Substitutions in a nanobody designed against a bacterial Mrr domain-containing protein

The target was a bacterial type IV restriction endonuclease Mrr domain-containing protein, possibly a single domain of it. The site comprised an N-terminal helix, a second helix, and neighbouring strands and loops. All structures and binding effects described here were computed, and none was measured experimentally.

Target sequence: MLEDPVEQLAEWKRELEGAWRAIPKPFRNDHSVRRTLQCHLFARICSAEVRVVADYLPPRVQDRAVDLIVVREDLEIAWAICFDTLVALAAVKSLGSFAARNKVIFTTGMIEKKVQESRFFLNAEIQHVHLRPFDHFA

Starting nanobody (VHH) sequence: EVQLLESGGGEVQPGGSLRLSCAASGFTISGIQMHWYRQAPGKQREWVSTINGNDGGFYAESVKGRFTISRDNAKNTLYLQMSSLRAEDTAVYYCARASGRSGLDIVWGQGTLVTVKP

Here is the predicted structure of the unmutated complex.
């Protein structure tokens, strides 16, 4: 894992877009894309130095699991990660309910305007990265 | 217009201290994730520190224990307190924030030069 959180997000964006393109086309639906990206990133991050936990339910918010948390040896949460079609209030509330060094929502929505409008729900603590796996040439 | 303006750089002896400031305009820094980066001559820009929305500070291993990130919301200003300075800390220091429609769009300041004399 990179120390620079901005560079880490840039690297993950490229890798997740590649993983999305690798899903055979007949099996790309909104649910399967988001779950495949979750699994891909889980496997990518696992190492001797950190632990990755999928579908973490924070103690104070029961409505939306955090898709991944990356936990350091001292039990500090280095990253809390959600995958959503659009920025969802449920994800924002869940991410906001506990301390983590970095928090991010990756969005997979195909309608750019709706993705941008959904940013209404963000707070400043949470980074938003929109995935555009098919936008190579325009 | 969103702008970031660094100040407080200068020459300092090894073991010395310096406080960098970053005055923000065009937005309010409270609750915003903010960063310090540095770039030594001939090297790639390197991450130094981040302050998150609830004022937790995080640091590159090369500066941990020597540098402290903080902010003053009333002055809309980010700080980097540097102590126990070493020659390898010589660089132009930049403050930064994520901006735009993606967390990857970064607003950079102009930079302030810190020189630690050998």
């Amino acid at each position: 894992m990179l120390e620079d959180p901005v560079e880490q997000l840039a690297e993950w964006k490229r890798e997740l877009e590649g993983a999305w393109r690798a899903i055979p086309k007949p099996f790309r639906n909104d649910h399967s894309v988001r779950r495949t990206l979750q699994c891909h990133l889980f496997a990518r991050i696992c190492s001797a130095e950190v632990r990755v936990v999928a579908d973490y339910l924070p103690p104070r918010v029961q409505d939306r699991a955090v898709d991944l948390i990356v936990v350091r040896e001292d039990l500090e949460i280095a990253w809390a990660i959600c995958f959503d079609t659009l920025v969802a209030l449920a994800a924002v509330k869940s991410l906001g309910s506990f301390a983590a060094r970095n928090k991010v929502i990756f969005t997979t929505g195909m309608i750019e305007k709706k993705v941008q409008e959904s940013r209404f729900f963000l707070n400043a603590e949470i980074q938003h990265v929109h995935l555009r796996p098919f936008d190579h040439f325009a | 217009e969103v702008q970031l303006l660094e100040s407080g750089g200068g020459e300092v002896q090894p073991g010395g201290s310096l406080r960098l400031s970053c005055a923000a305009s065009g937005f309010t820094i409270s609750g915003i994730q903010m960063h310090w980066y540095r770039q030594a001559p001939g090297k790639q820009r390197e991450w130094v520190s981040t302050i998150n929305g609830n004022d937790g500070g995080f640091y590159a291993e090369s500066v941990k224990g020597r540098f402290t990130i903080s902010r003053d919301n009333a002055k809309n200003t980010l700080y980097l307190q540097m102590s126990s300075l070493r020659a390898e800390d010589t660089a132009v220091y930049y403050c930064a924030r994520a901006s735009g429609r993606s967390g990857l769009d970064i607003v950079w300041g102009q930079g302030t030069l810190v020189t630690v004399k050998p």

Residues were numbered sequentially along each chain, without an antibody numbering scheme. Each design was compared with the parent sequence, meaning the best variant up to that point.

(1) S102G, in CDR3, was predicted to diminish binding. Serine had only grazed target R119, H128 and V129. Glycine formed a backbone hydrogen bond with target H130, but binder R101 lost its backbone bond to target R119. That loss, or greater loop flexibility, may have outweighed the gain.

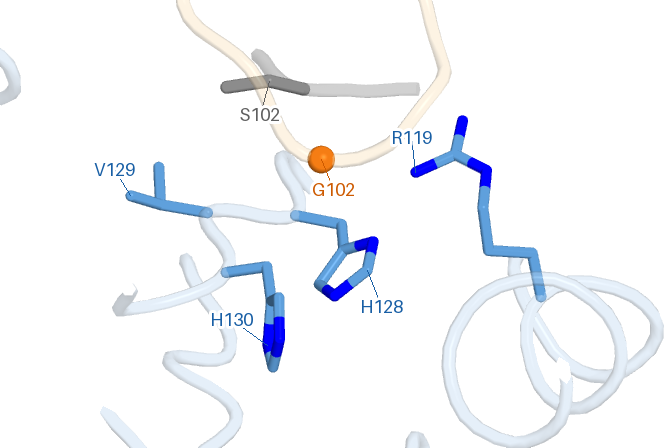
S102G beside target R119, H128, V129 and H130, with the old side chain in gray, the new in orange and target residues in blue. In every panel, a dashed line is a polar contact in that particular model; some don't hold up in repeat predictions, and the text doesn't count them.

(2) F58E+R101T was far less likely to bind, by the model. In CDR2, F58 had rested against target R101, while the binder's own R101, in CDR3, had contacted target Q116 and R119. The design could not be placed reliably, and the two substitutions' effects could not be separated.

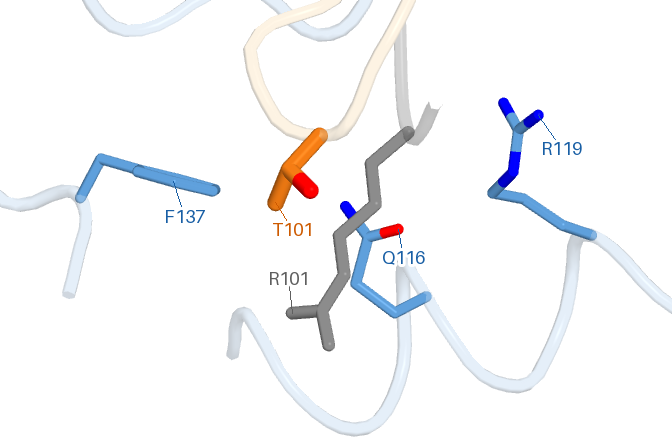
R101T with target Q116, R119 and F137.

(3) With S102Q, predicted affinity was lower. The longer glutamine reached a hydrogen bond with target R132, and binder A98 gained packing against target V6. These added contacts did not explain the decline.

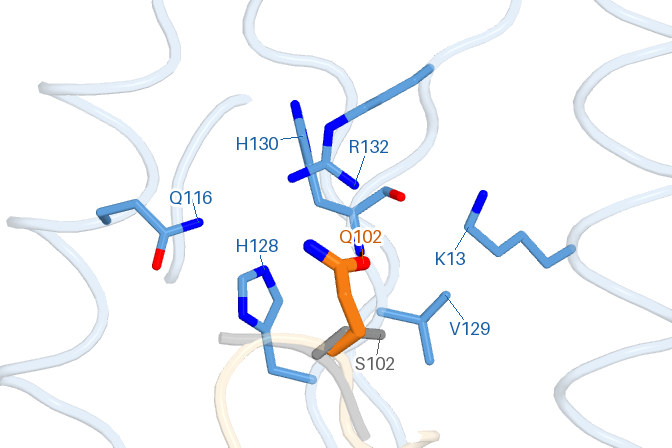
S102Q among target K13, Q116, H128, V129, H130 and R132.

(4) L104H, in CDR3, was predicted to destabilize the complex severely. Leucine had packed against target L9, A10 and K13 on the N-terminal helix and V129 on a strand. No dependable pose emerged with histidine, whose polar ring probably suited this largely aliphatic patch poorly.

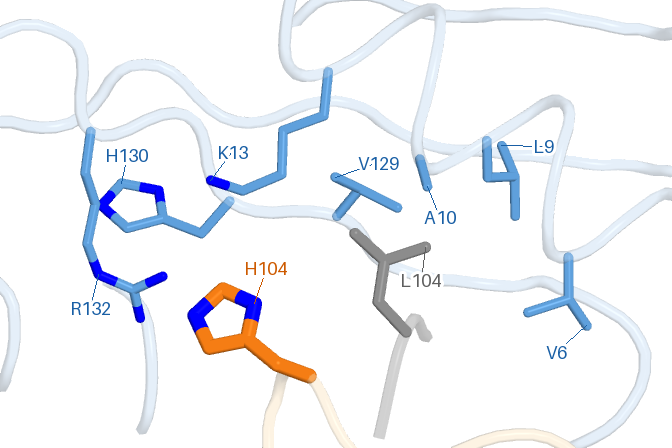
L104H laid onto the parent's pose, near target L9, A10, K13 and V129.

(5) N52E+R101G was predicted to bind much more weakly. N52, in CDR2, had lightly touched target A100 and R101, and binder R101 had packed against target Q116. The new binding mode was uncertain, so the added charge, a loosened CDR3 or both could have been responsible.

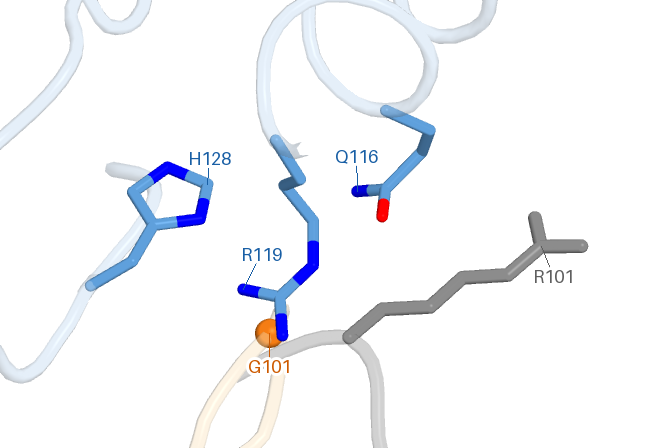
R101G with target Q116, R119 and H128.

(6) By the model, L104F was far less likely to bind. Phenylalanine preserved the hydrophobicity of the leucine that had lain against target L9, A10, K13 and V129, yet gave no reliable pose. Together with design 4, this suggested that the patch also selected for size and shape.

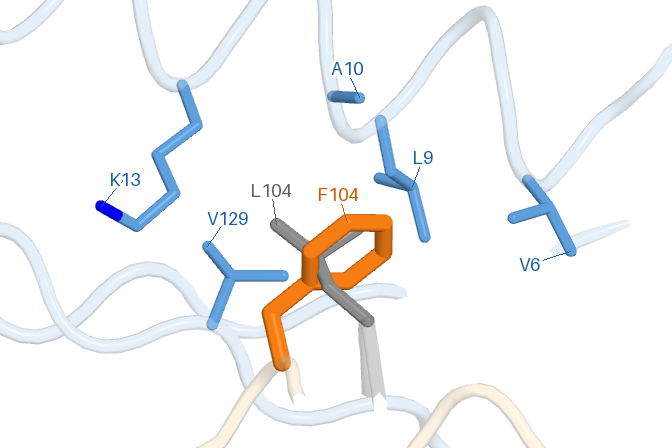
L104F with target V6, L9, A10, K13 and V129.

(7) R101D was predicted to boost binding and entered the parent sequence. Whereas arginine had engaged target Q116 and R119, aspartate packed against both, hydrogen-bonded to target Q116, paired its backbone with target H130 and formed a salt bridge with target R132. Binder G31 also gained a backbone bond to target E125. Removing a positive charge near two target arginines plausibly helped, despite aspartate's proximity to acidic target E112 and the loss of contacts from binder Q33 and L104 to target Q127 and V129, respectively.

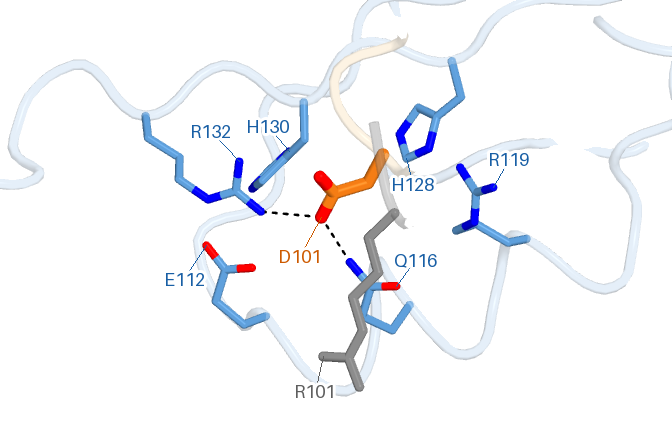
R101D among target E112, Q116, R119, H130 and R132.

(8) Predicted affinity was lower for F58D+S102Y. D58 retained packing on target R101 and added a salt bridge to it. Y102, replacing a marginal contact, hydrogen-bonded to target E112 and Q116 and packed against target Q116, H128, H130 and R132. However, binder N52 and D101 lost bonds to the backbones of target A100 and H130, respectively. These losses may have mattered more, although neither substitution was tested alone.

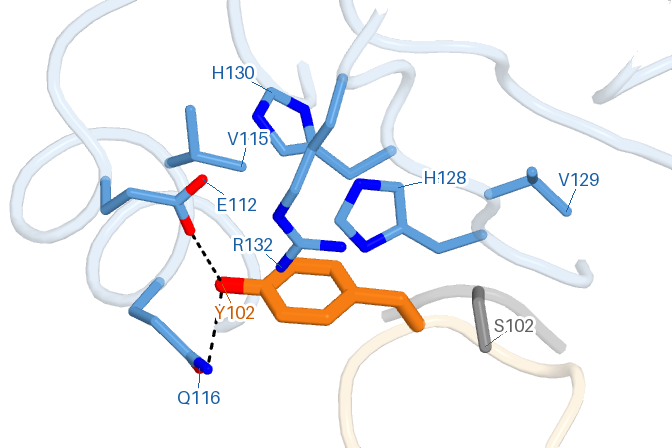
S102Y among target E112, Q116, H128, H130 and R132.

(9) L104N was predicted to diminish binding sharply. Leucine had covered target L9 and A10 in this parent sequence, and the asparagine design found no convincing placement. A small polar amide was presumably a poor replacement for that nonpolar contact.

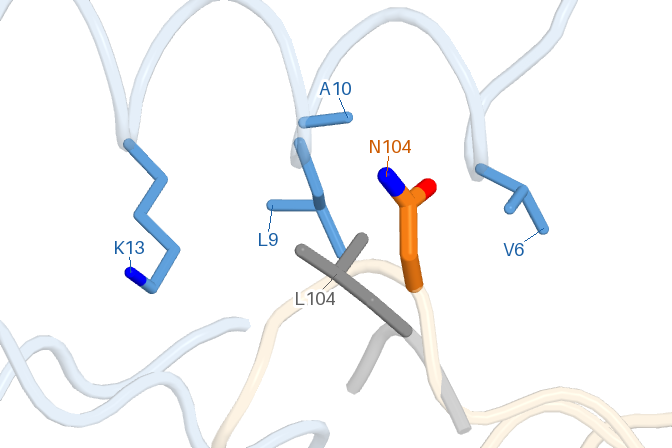
L104N with target V6, L9, A10 and K13.

(10) A98L, in CDR3, was predicted to stabilize the complex and was carried forward. Alanine had scarcely reached target V6 and Q127, whereas leucine packed against both, probably filling a gap. Binder S102 also settled against target H128, while binder I32 lost its packing on target A124. Binder D101 no longer lay close to target E112 or hydrogen-bonded to target Q116.

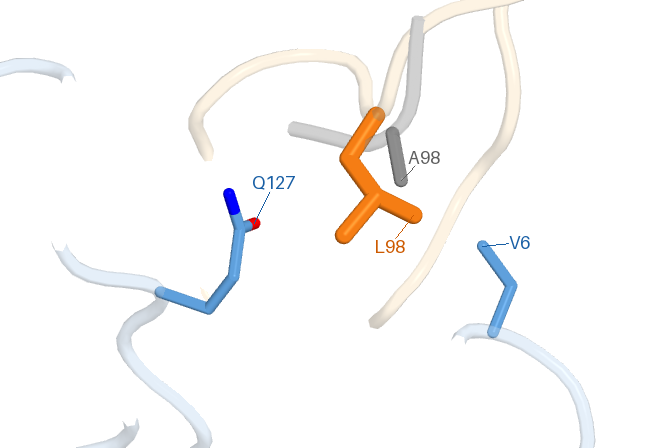
A98L with target V6 and Q127.

(11) The I106F design was predicted to bind more weakly. Both side chains at this CDR3 position packed against target V6, but binder L104 lost its contact with target K13. The larger ring may have disturbed the neighbouring leucine.

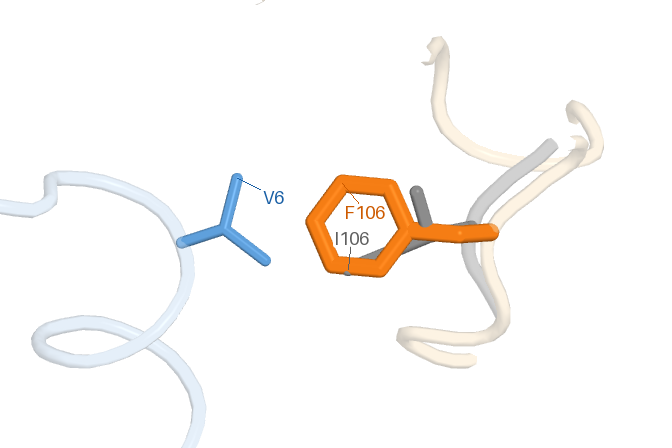
I106F beside target V6.

(12) T50F, in CDR2, was predicted to destabilize the complex greatly. Threonine had packed against target P5, and phenylalanine extended this to target R101 and N102. Elsewhere, packing on target A124 and R119 returned, but binder H35 and S102 lost theirs on target V6 and H128, and binder D101 again approached the like-charged target E112. The bulky ring may have shifted the nanobody into a poorer fit.

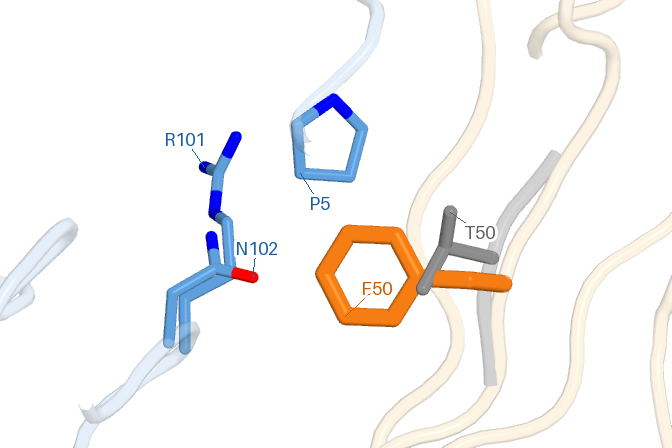
T50F with target P5, R101 and N102.

(13) For I32E, in CDR1, predicted affinity was much lower. Both residues merely brushed target A124, so the effect appeared indirect. Binder Q33 exchanged its hydrogen bond to target N102 for contacts with target Q127, binder N54 lost a hydrogen bond to target E125, and binder S102 ceased packing against target H128.

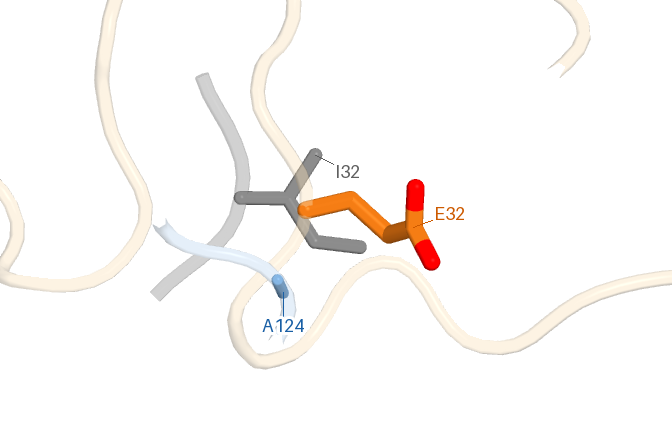
I32E beside target A124.

(14) D101P left the nanobody far less likely to bind, by the model. Aspartate had only skimmed target R119 in this parent sequence, yet proline yielded no trustworthy pose. Proline restricts the backbone and lacks an amide hydrogen, so it may have distorted CDR3.

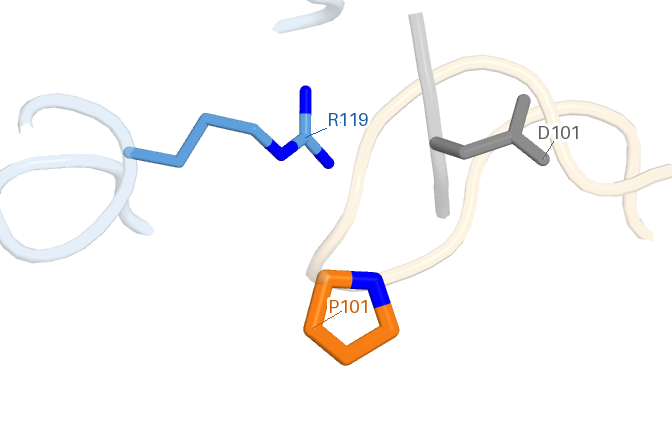
D101P laid onto the parent's pose, near target R119.

(15) G31W, in CDR1, was predicted to diminish binding. Like glycine, tryptophan made only glancing contact with target A124 and E125. Its bulk added no packing, and the contacts offered no clear cause for the decline.

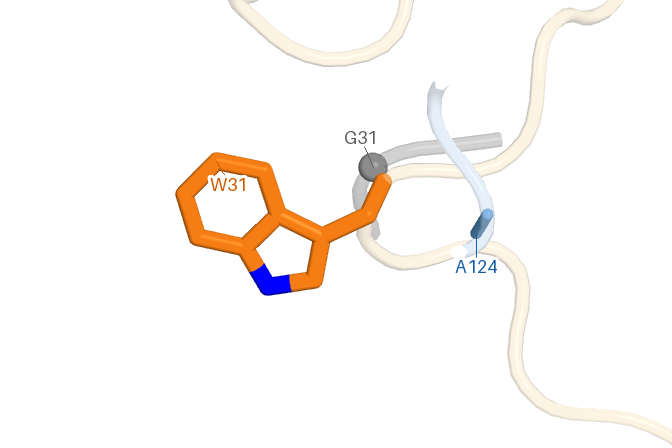
G31W beside target A124.

(16) With D101S, predicted affinity was essentially unchanged, and the parent sequence kept aspartate. Both residues lightly touched target R119, and serine also grazed target H128. A negative charge therefore seemed dispensable in this background, and the gain in design 7 may have come partly from removing arginine.

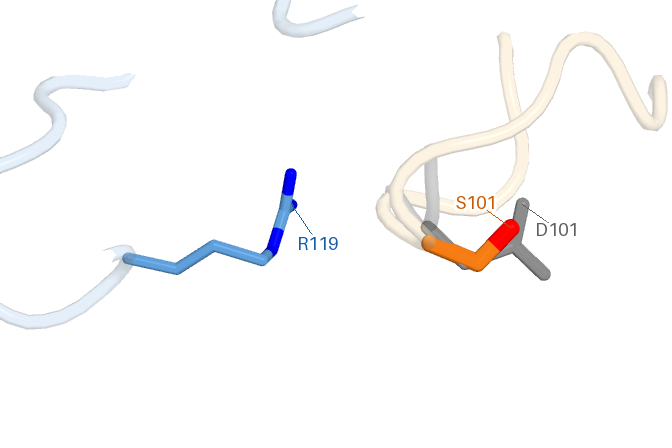
D101S beside target R119.

(17) Y59R+S102W was predicted to bind more tightly, and both substitutions were kept. CDR2 position 59 remained in marginal contact with target E3. Whereas S102 had packed only against target H128, tryptophan spread across target E112, V115, Q116, H128, H130 and R132 and formed a backbone hydrogen bond with H130. Binder F58 gained packing on target P5, while binder N54 lost its bond to target E125. The contacts were consistent with a benefit from the broad indole ring, but neither substitution was isolated.

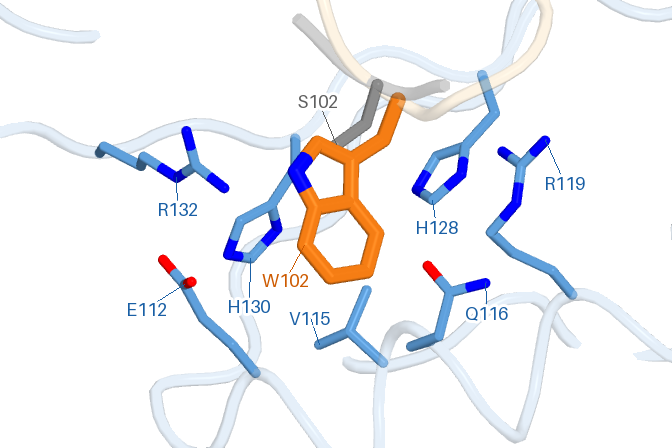
S102W among target E112, V115, Q116, H128, H130 and R132.

The best design overall was Y59R+A98L+R101D+S102W. Its predicted affinity was far higher than that of the starting nanobody, and its interface was modelled with confidence.

Final sequence: EVQLLESGGGEVQPGGSLRLSCAASGFTISGIQMHWYRQAPGKQREWVSTINGNDGGFRAESVKGRFTISRDNAKNTLYLQMSSLRAEDTAVYYCARLSGDWGLDIVWGQGTLVTVKP

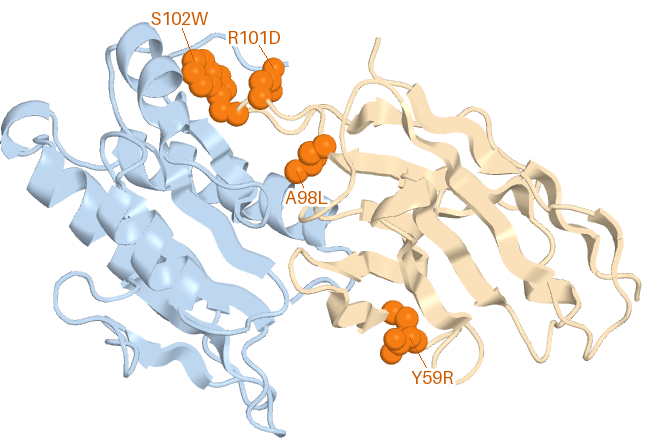
The final complex, with the target in pale blue, the binder in pale orange and side chains differing from the start as orange spheres.

Taken together, the predictions favored aliphatic CDR3 side chains against the target's N-terminal helix: L104 on target L9, A10 and K13, and L98 and I106 on target V6. They also favored a small polar or acidic residue at binder position 101 and, when paired with R59, tryptophan at 102 spanning the target's second helix and adjacent strand. Binder H35, Y37, W47, T50 and F58 covered target residues E3 to V6, while binder G31, Q33, N52 and G100 supplied hydrogen bonds, although several of these positions were never varied.

The predictions disfavored aromatic or polar replacements at binder position 104, bulky rings at 31, 50 and 106, glutamate at 32, proline at 101, and glycine or glutamine at 102. Acidic residues at 52 and 58 fared poorly but appeared only in double substitutions. Extra contacts alone did not ensure higher predicted affinity, particularly when established packing or backbone hydrogen bonds were lost elsewhere.